User: The surface this minibinder covers combines a partly hydrophobic helix, the loop after it, nearby strands and a nonpolar stretch near the N-terminus. The target is an extracellular solute-binding protein from Sphingomonadales.

Target sequence: MGSAIYYRVAALALMTMSVGGCTGGKRPFRMVQFCLSGPEEIPAFTSFMDGIAQEYRMEFTNRSGQTGDELRSMASDIKTVPVNERAVNIGANRGSAFSFGAGNLGLPADQIVIGFNGDDLATARPFADAVVTRLSSRWHVHEVPDGKGALPLPDCD

Starting binder, 66 residues: MTVREEALEALEEIEEEAEEKGIPFDPTLFAQLYYLIRKIEDDEELKKLIKKIREFFERKVKKLLQ

Folding the sequences together gives this model.
């Protein structure tokens, strides 16, 4: 009973990688994760993804500042665990055809999770393949298996 | 039930209510909150966090109804 709650939470976190929860938490068809070398790499990562969005003529959304502010406000009294000081919450979509969403977990390490979605899999799947290939040239990318949450990577902690 | 289990259940209830009421939901924010609840060992800190989360959500609901 208690274990099922934790797995539901992890599954919901996976669903949050779709663009802004726009279809009621539709599960991404593919997710990957990797570690940034540190918080200082976040601007470079964000620019990397923004560049991909521009190349594919997608609408890019960056809510990282808002998410960070809200998290700090709610966790202002937490002393025994570091709170994410550099939230990442970005996404992009080309209509409903294909999209990505990305966020970070862990502190101070910056574990990035990216989910891919889209109603047109004939287009969305090759898009995801291209993005993952480009990500892999810069970071050590891991697949997130179906049915499991994005688990902490040891190298990010 | 442990305080952590109660906190996770409370966050899940908030997420369900947000969906029910059509309140803009930030899935990345909730993922970060679940992460914190799993890492916090101090029961009093968990209680404080859940209280703050409920207050945040209540403010969202109130703003939407204006």
């Amino acid at each position: 009973m208690g274990s099922a709650i934790y797995y539901r939470v992890a599954a919901l976190a996976l669903m949050t990688m779709s663009v802004g929860g726009c279809t009621g938490g539709k599960r991404p068809f593919r997710m990957v994760q990797f570690c940034l070398s540190g918080p200082e790499e976040i601007p470079a990562f964000t620019s990397f993804m923004d560049g991909i969005a521009q190349e594919y003529r997608m609408e890019f959304t960056n809510r990282s500042g808002q998410t960070g502010d809200e998290l700090r406000s709610m966790a202002s009294d937490i002393k025994t665990v570091p709170v994410n000081e550099r939230a990442v919450n970005i996404g992009a979509n080309r209509g409903s055809a294909f999209s990505f969403g990305a966020g970070n977990l862990g502190l101070p390490a910056d574990q990035i999770v990216i989910g891919f979605n889209g109603d047109d899999l004939a287009t969305a799947r090759p898009f995801a393949d291209a993005v993952v290939t480009r990500l892999s040239s810069r970071w050590h990318v891991h697949e997130v298996p179906d049915g499991k949450g994005a688990l902490p990577l040891p190298d990010c902690d | 039930m442990t305080v952590r289990e109660e906190a996770l259940e409370a966050l899940e209830e908030i997420e369900e209510e947000a969906e029910e009421k059509g309140i803009p939901f930030d899935p990345t924010l909730f993922a970060q909150l679940y992460y914190l609840i799993r890492k916090i060992e101090d029961d009093e800190e968990l209680k404080k966090l859940i209280k703050k989360i409920r207050e945040f959500f209540e403010r969202k609901v109130k703003k939407l109804l204006q």

How do they fit together?

Advisor: Every structure and binding effect discussed here is computed, not measured. Binder helices 2 and 3 gather L29, L33, L49, I53 and F56 around target M74, while binder D26, E45 and K52 make polar contacts nearby. Each mutant is built on and compared with the baseline, the best design so far.

User: Do E15R and Y35K disrupt the binder's association with the target?

Advisor: No, predicted association is about the same, and the baseline stays. In helix 1, E15 rests against target L12, whereas arginine only grazes L12 and T16. In helix 2, lysine keeps the tyrosine's contact with target G106, suggesting that it needs no ring.

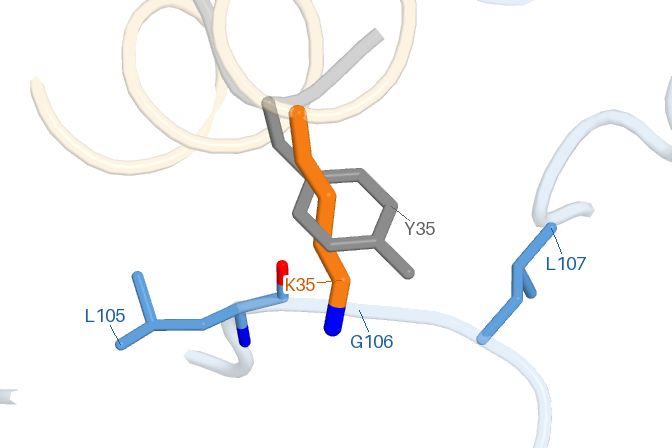
Y35K beside target L105, G106 and L107, with the old side chain gray, the new one orange and target residues blue. These views use one predicted model apiece and draw its polar contacts as dashes; the text counts only contacts that most of the models share.

User: Does L29F tend to improve or spoil binding?

Advisor: It tends to spoil predicted binding and is dropped. Leucine in helix 2 fits against target T67, E70, L71 and M74. Phenylalanine loses T67, and binder D26 loses its salt bridge to target R63. The ring may fit this space less well.

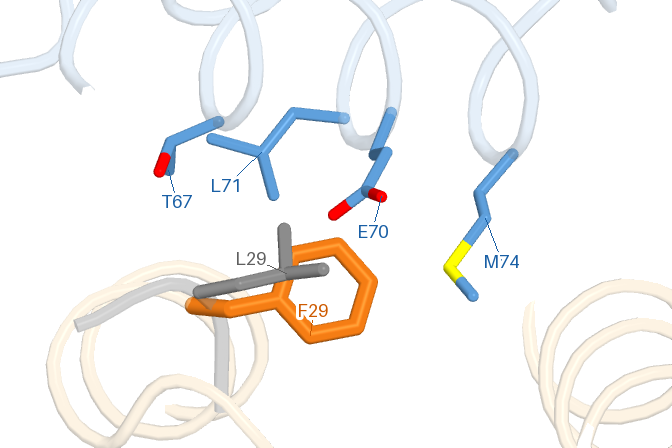
L29F among target T67, E70, L71 and M74.

User: Do Q32L and L36W impair binding?

Advisor: Yes, predicted binding is severely impaired. In the baseline's helix 2, Q32 hydrogen-bonds to target N104, and L36 lightly touches target L71, A75 and the V81 to V83 loop. The mutant cannot be placed reliably, so no new contacts explain the loss.

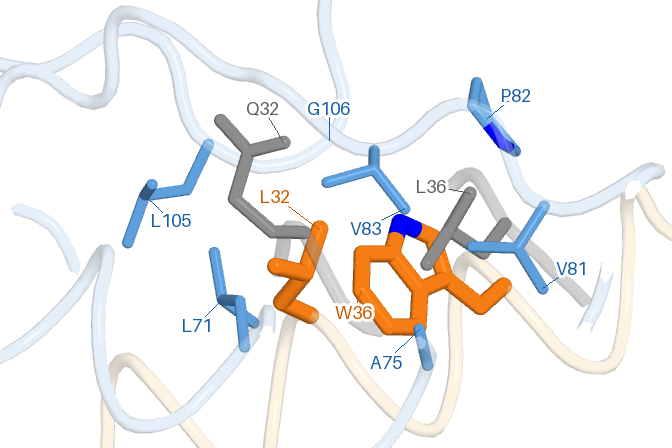
Q32L and L36W near target L71, A75, V81 and L105.

User: Does Y35R enhance binding?

Advisor: No, predicted binding is essentially unaltered. Arginine lies against target L105 instead of G106, and binder D26 loses its salt bridge to target R63. The starting design remains the baseline.

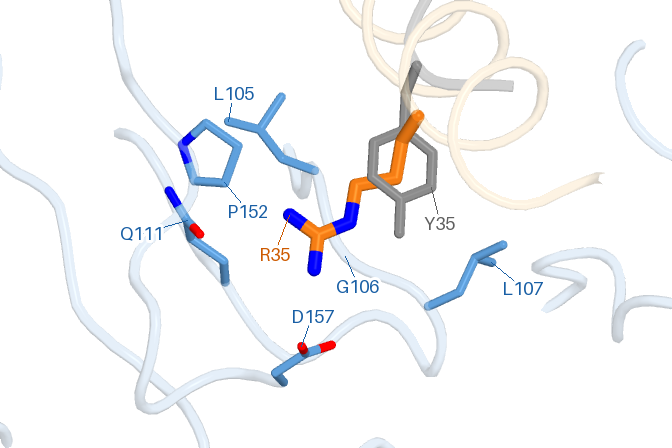
Y35R with target L105, G106, L107 and P152.

User: Do E15R and A31T disrupt association?

Advisor: No, they are predicted to promote it, and both enter the baseline. A31 in helix 2 only brushes target A13, T16 and L105, while the larger threonine settles against A13. R15 loosens contact with target L12. Elsewhere, binder Y35 gains target P152, while binder K39 and I40 leave target V81. Threonine may fill space better, but neither substitution is tested alone.

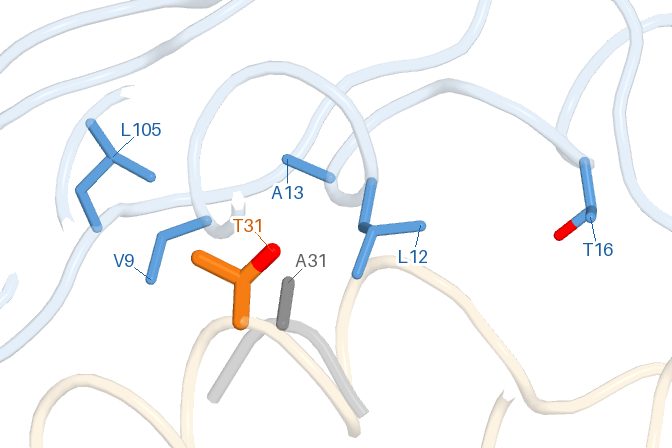
A31T near target L12, A13, T16 and L105.

User: Do L29F, Q32L and L49I tend to improve or spoil binding?

Advisor: They spoil predicted binding badly. F29 keeps the leucine's neighbors, and I49 in helix 3 adds target I78 to M74 and A75. L32 touches target L71 and N104 but cannot make glutamine's hydrogen bonds to N84 and N104. The binder also shifts, and no single cause stands out.

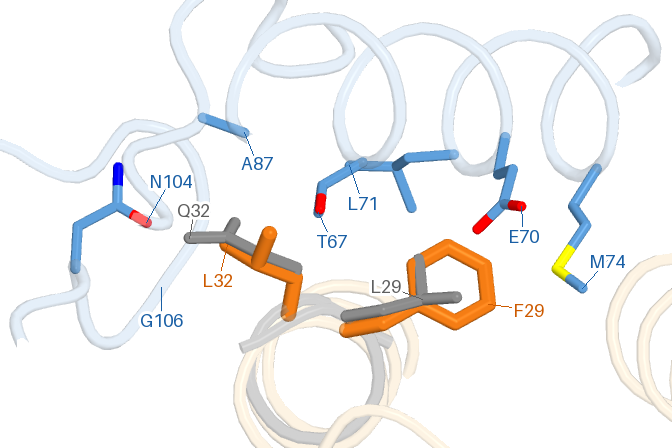
Q32L and L29F with target T67, L71, M74 and N104.

User: Do Q32L, R38M and E45W impair binding?

Advisor: Yes, modelled binding is greatly impaired. L32 again gives up its hydrogen bonds, and M38 still touches target Y6 but no longer bonds to it. In helix 3, W45 stays against target I78 and T80, yet loses glutamate's bonds to T80 and the backbone of K79 and T80. Packing may not make up for the combined polar losses.

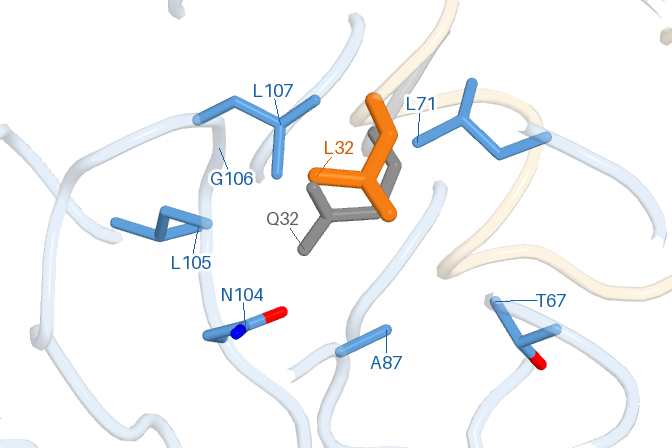
Q32L near target L71, N104 and L107.

User: Does Q32L alone enhance binding?

Advisor: No, predicted binding is about the same, so Q32 stays. Leucine retains target L71 while losing the bonds to N84 and N104, which therefore seem dispensable here. The earlier large losses probably involve the accompanying substitutions, alone or combined with Q32L.

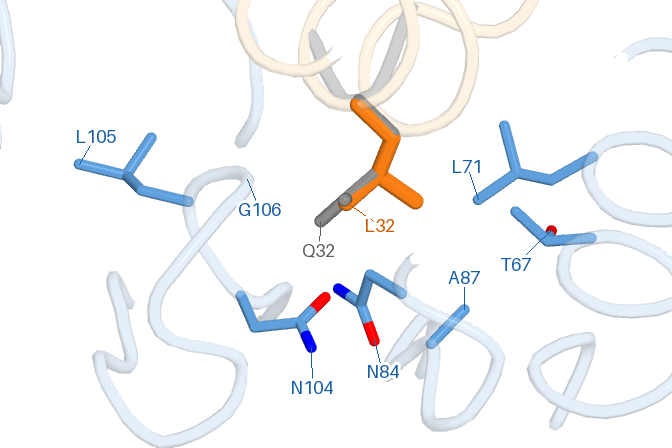
Q32L with target L71, N84 and N104.

User: Do L29Y, R38L and I53E disrupt association?

Advisor: Yes, predicted association is strongly disrupted. Y29 loses target T67, and L38 loses the hydrogen bond to target Y6. In helix 3, E53 puts a charge where isoleucine meets target M74, plausibly a costly place to shed water. Binder L33 also loses target L71 and M74. The individual effects cannot be separated.

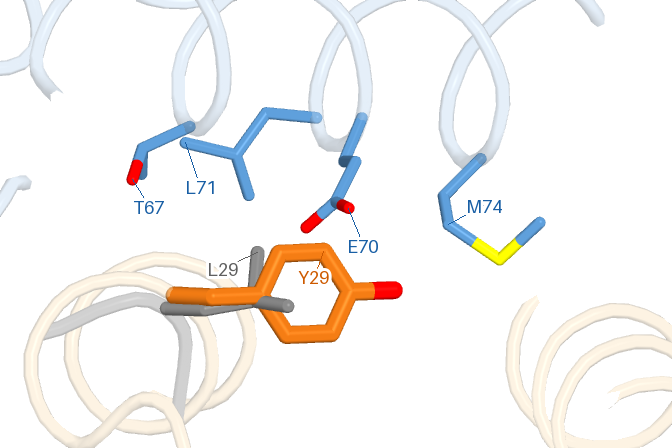
L29Y among target T67, E70, L71 and M74.

User: Does T28V tend to improve or spoil binding?

Advisor: It tends to improve predicted binding and joins the baseline. Near the start of helix 2, valine keeps threonine's contact with target N89 and adds G103 on a neighboring strand. The side chains have similar shapes, so a methyl probably suits this spot better than a hydroxyl that makes no hydrogen bond to the target.

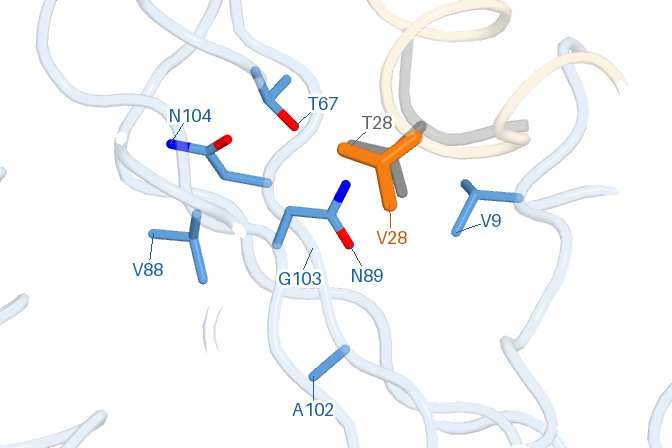
T28V beside target N89, A102 and G103.

User: Do T31F, L33D and E45D impair binding?

Advisor: Yes, the predicted impairment is severe, with no dependable placement of the binder. In the baseline, T31 skims target L105, L33 lies against target L71 and M74, and E45 bonds to the target loop at K79 and T80. Extra bulk, a buried charge and a shorter reach are the respective suspects, though none is isolated.

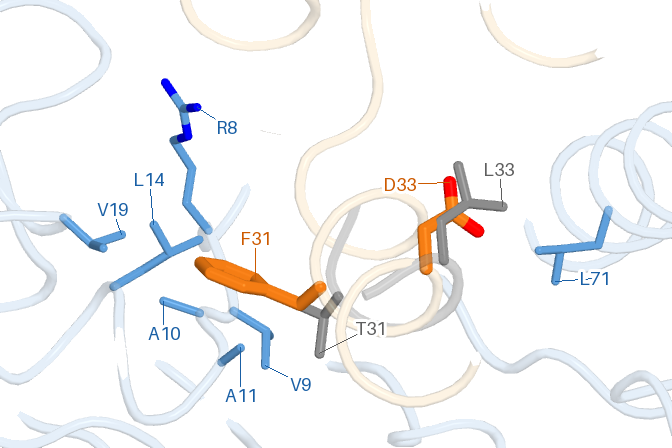
T31F and L33D laid onto the earlier design's pose, near target V9, L14 and L71.

User: Does the P27D, D42T, I53D mutant enhance binding?

Advisor: No, it sharply reduces predicted binding. P27 in helix 2 has no stable partner in the baseline, whereas aspartate hydrogen-bonds to target S18. Loop residue 42 loses a faint contact with target T80. D53 sets a carboxylate against target M74, which binder L49 no longer touches. As with I53E, charge beside this methionine may be costly.

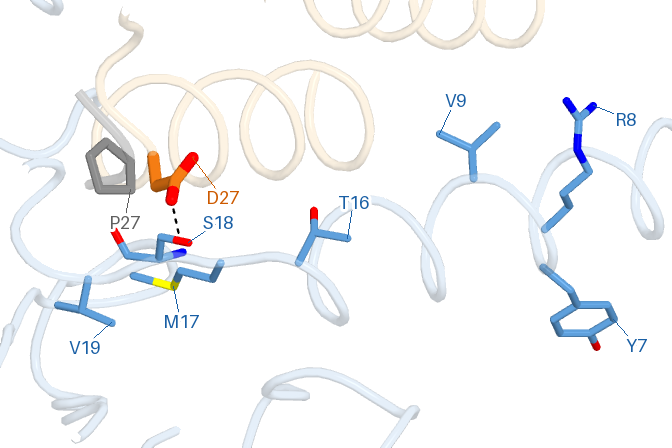
P27D near target T16, M17, S18 and V19.

User: Do E19M and I40F disrupt association?

Advisor: Yes, computed association is weaker. Position 19 in helix 1 has no lasting target contact either way. In the binder's loop, F40 adds target V81 to I78, but the binder shifts and its E45 loses the backbone bonds to target K79 and T80. The larger ring may displace that arrangement.

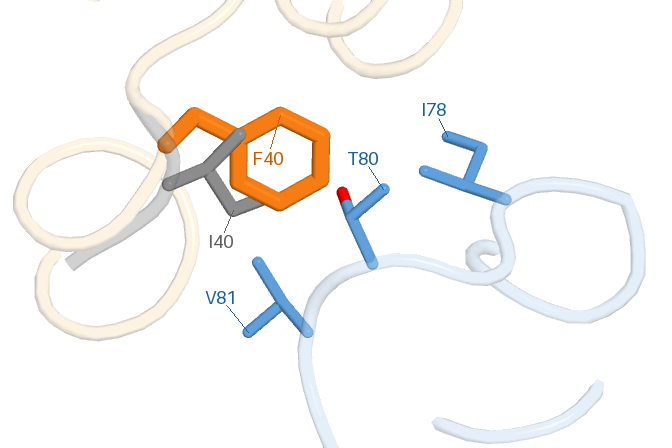
I40F beside target I78, T80 and V81.

User: Do E19W, V28H and L29I tend to improve or spoil binding?

Advisor: They are predicted to spoil it greatly. W19 newly reaches target G24 and G25, and H28 keeps target N89 but trades G103 for A102. I29 retains the leucine's partners, while binder L49 loses target M74. Histidine may be too large or polar for the strands, although the other substitutions could contribute.

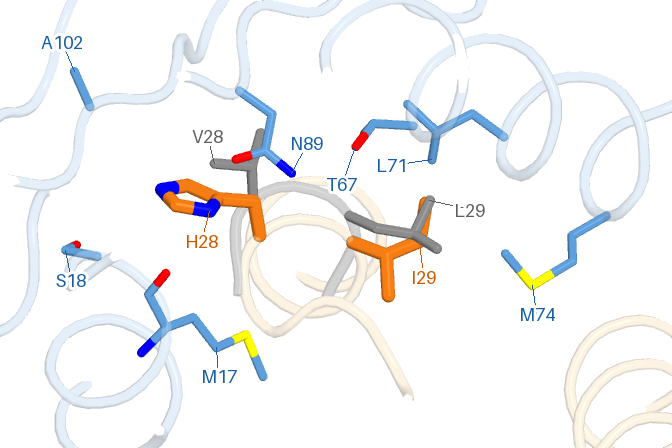
V28H and L29I with target L71, M74, N89 and A102.

User: Do D26E and L33F impair binding?

Advisor: Yes, predicted binding is far weaker. Loop residue E26 preserves the links to target R63 and N89, and F33 still meets target L71 and M74. However, binder L29 and L49 both lose target M74, and binder I40 trades target I78 for V81. The larger side chains may keep their own partners at their neighbors' expense.

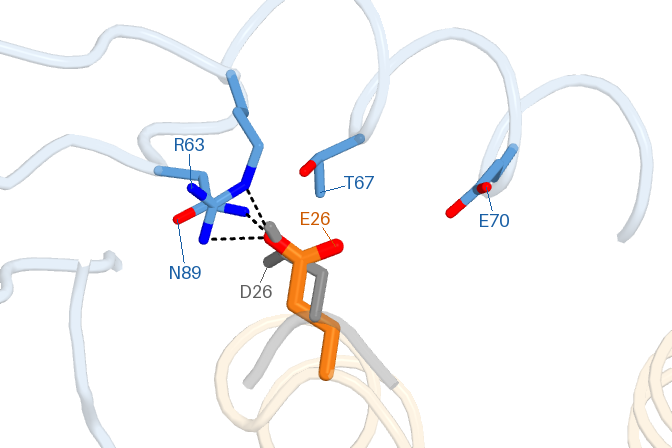
D26E near target R63, T67, E70 and N89.

User: Does the P27S, T31G, Q32E mutant enhance binding?

Advisor: No, it reduces predicted binding. S27 gains a backbone bond to target S18, and G31 grazes target T16 instead of L105. E32 exchanges the bonds to target N84 and N104 for one to the G106 backbone, and the binder shifts. Since leucine is tolerated at 32, the new charge or a helix loosened by glycine seems a likelier cause than the lost bonds.

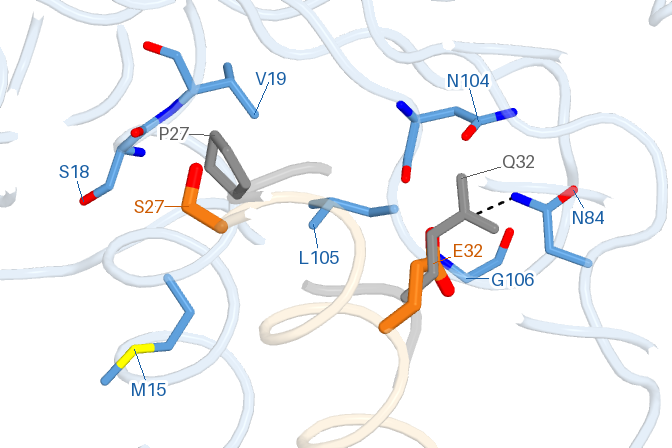
Q32E and P27S with target S18, N84, N104 and G106.

User: Do E12W, R15K and Y35N disrupt association?

Advisor: No, predicted association is promoted, and all three pass into the baseline. In helix 1, E12 only brushes target L14, whereas tryptophan rests on target V9. Neither residue at 15 holds a steady contact. N35 replaces tyrosine's packing against target L105 and P152 with a hydrogen bond to the L105 backbone. The nonpolar contact, the bond or both could account for the gain.

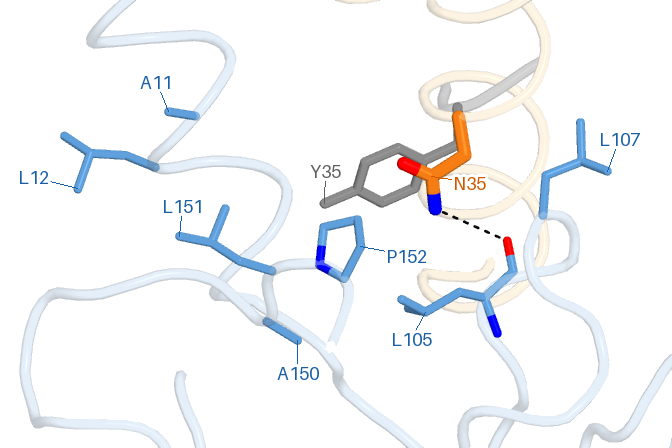
Y35N near target L105, L107 and P152.

User: Does Y34K tend to improve or spoil binding?

Advisor: It seems to do neither in the predictions, so Y34 stays. This helix 2 tyrosine merely skims target A10, and lysine is similarly loose against target A13 and T16. Binder K39 switches from packing against target L107 to bonding with its backbone.

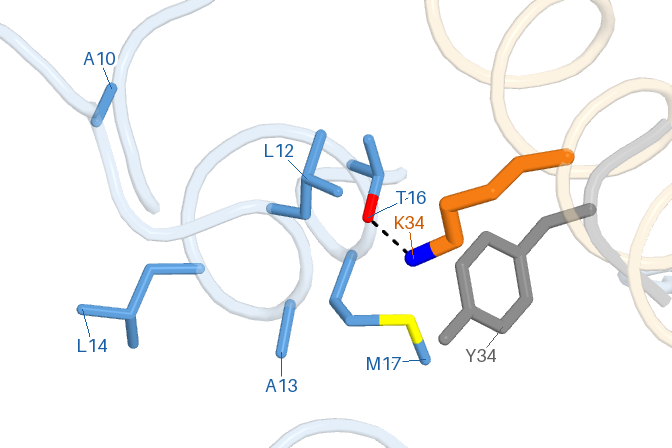
Y34K near target A10, A13 and T16.

User: Do N35V and F56L impair binding?

Advisor: Yes, predicted binding is greatly impaired. V35 loses the backbone bond to target L105 and only grazes L107. In helix 3, L56 still meets target E70 and M74, but offers less surface than phenylalanine. Either change might matter, and a new salt bridge from binder K60 to target E70 does not compensate.

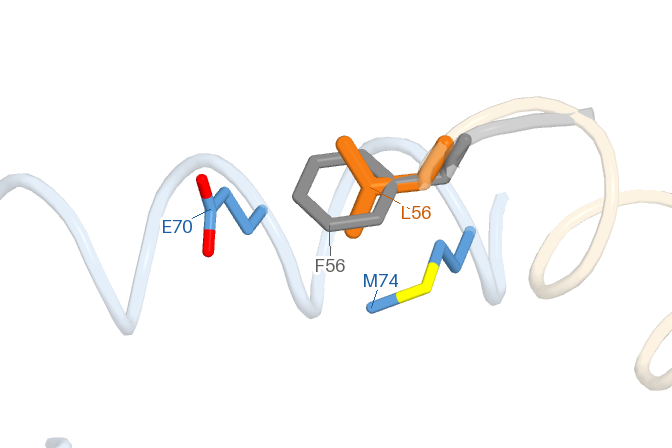
F56L beside target E70 and M74.

User: Which design is best overall?

Advisor: The one carrying E12W, E15K, T28V, A31T and Y35N relative to the start. It is predicted to bind far better than the starting binder, with a confidently modelled interface.

Final sequence: MTVREEALEALWEIKEEAEEKGIPFDPVLFTQLYNLIRKIEDDEELKKLIKKIREFFERKVKKLLQ

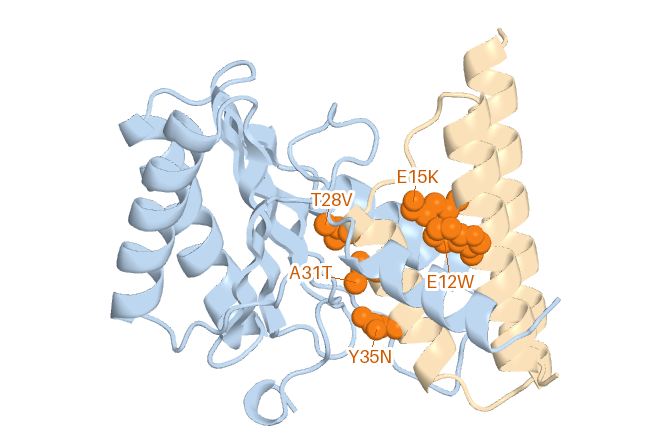
The whole final complex, with the target pale blue, the binder pale orange and side chains that differ from the start as orange spheres.

User: What does this target want from a binder?

Advisor: The predictions favor a closely fitted nonpolar patch over target L71, M74 and A75, supplied by binder L29, L33, L49, I53 and F56. Beside it, they favor valine at 28 against target N89 and G103, the only gain traced to a single substitution.

Around that patch, the best design keeps binder D26 paired with target R63, binder K52 with target D77, and binder E45 bonded to the target loop at K79 and T80. Binder W12, T31 and N35 are favored as parts of combinations. Position 32 accepts glutamine or leucine, and the loosely engaged positions 15 and 34 tolerate basic side chains.

The predictions argue against phenylalanine at 29. Less certainly, because the evidence comes from combined substitutions, they also disfavor acidic residues at 32, 33 or 53, bulky rings at 28, 33, 36 or 40, and replacing E45 or F56. An added contact at the edge is not expected to help much if the packing around target M74 loosens.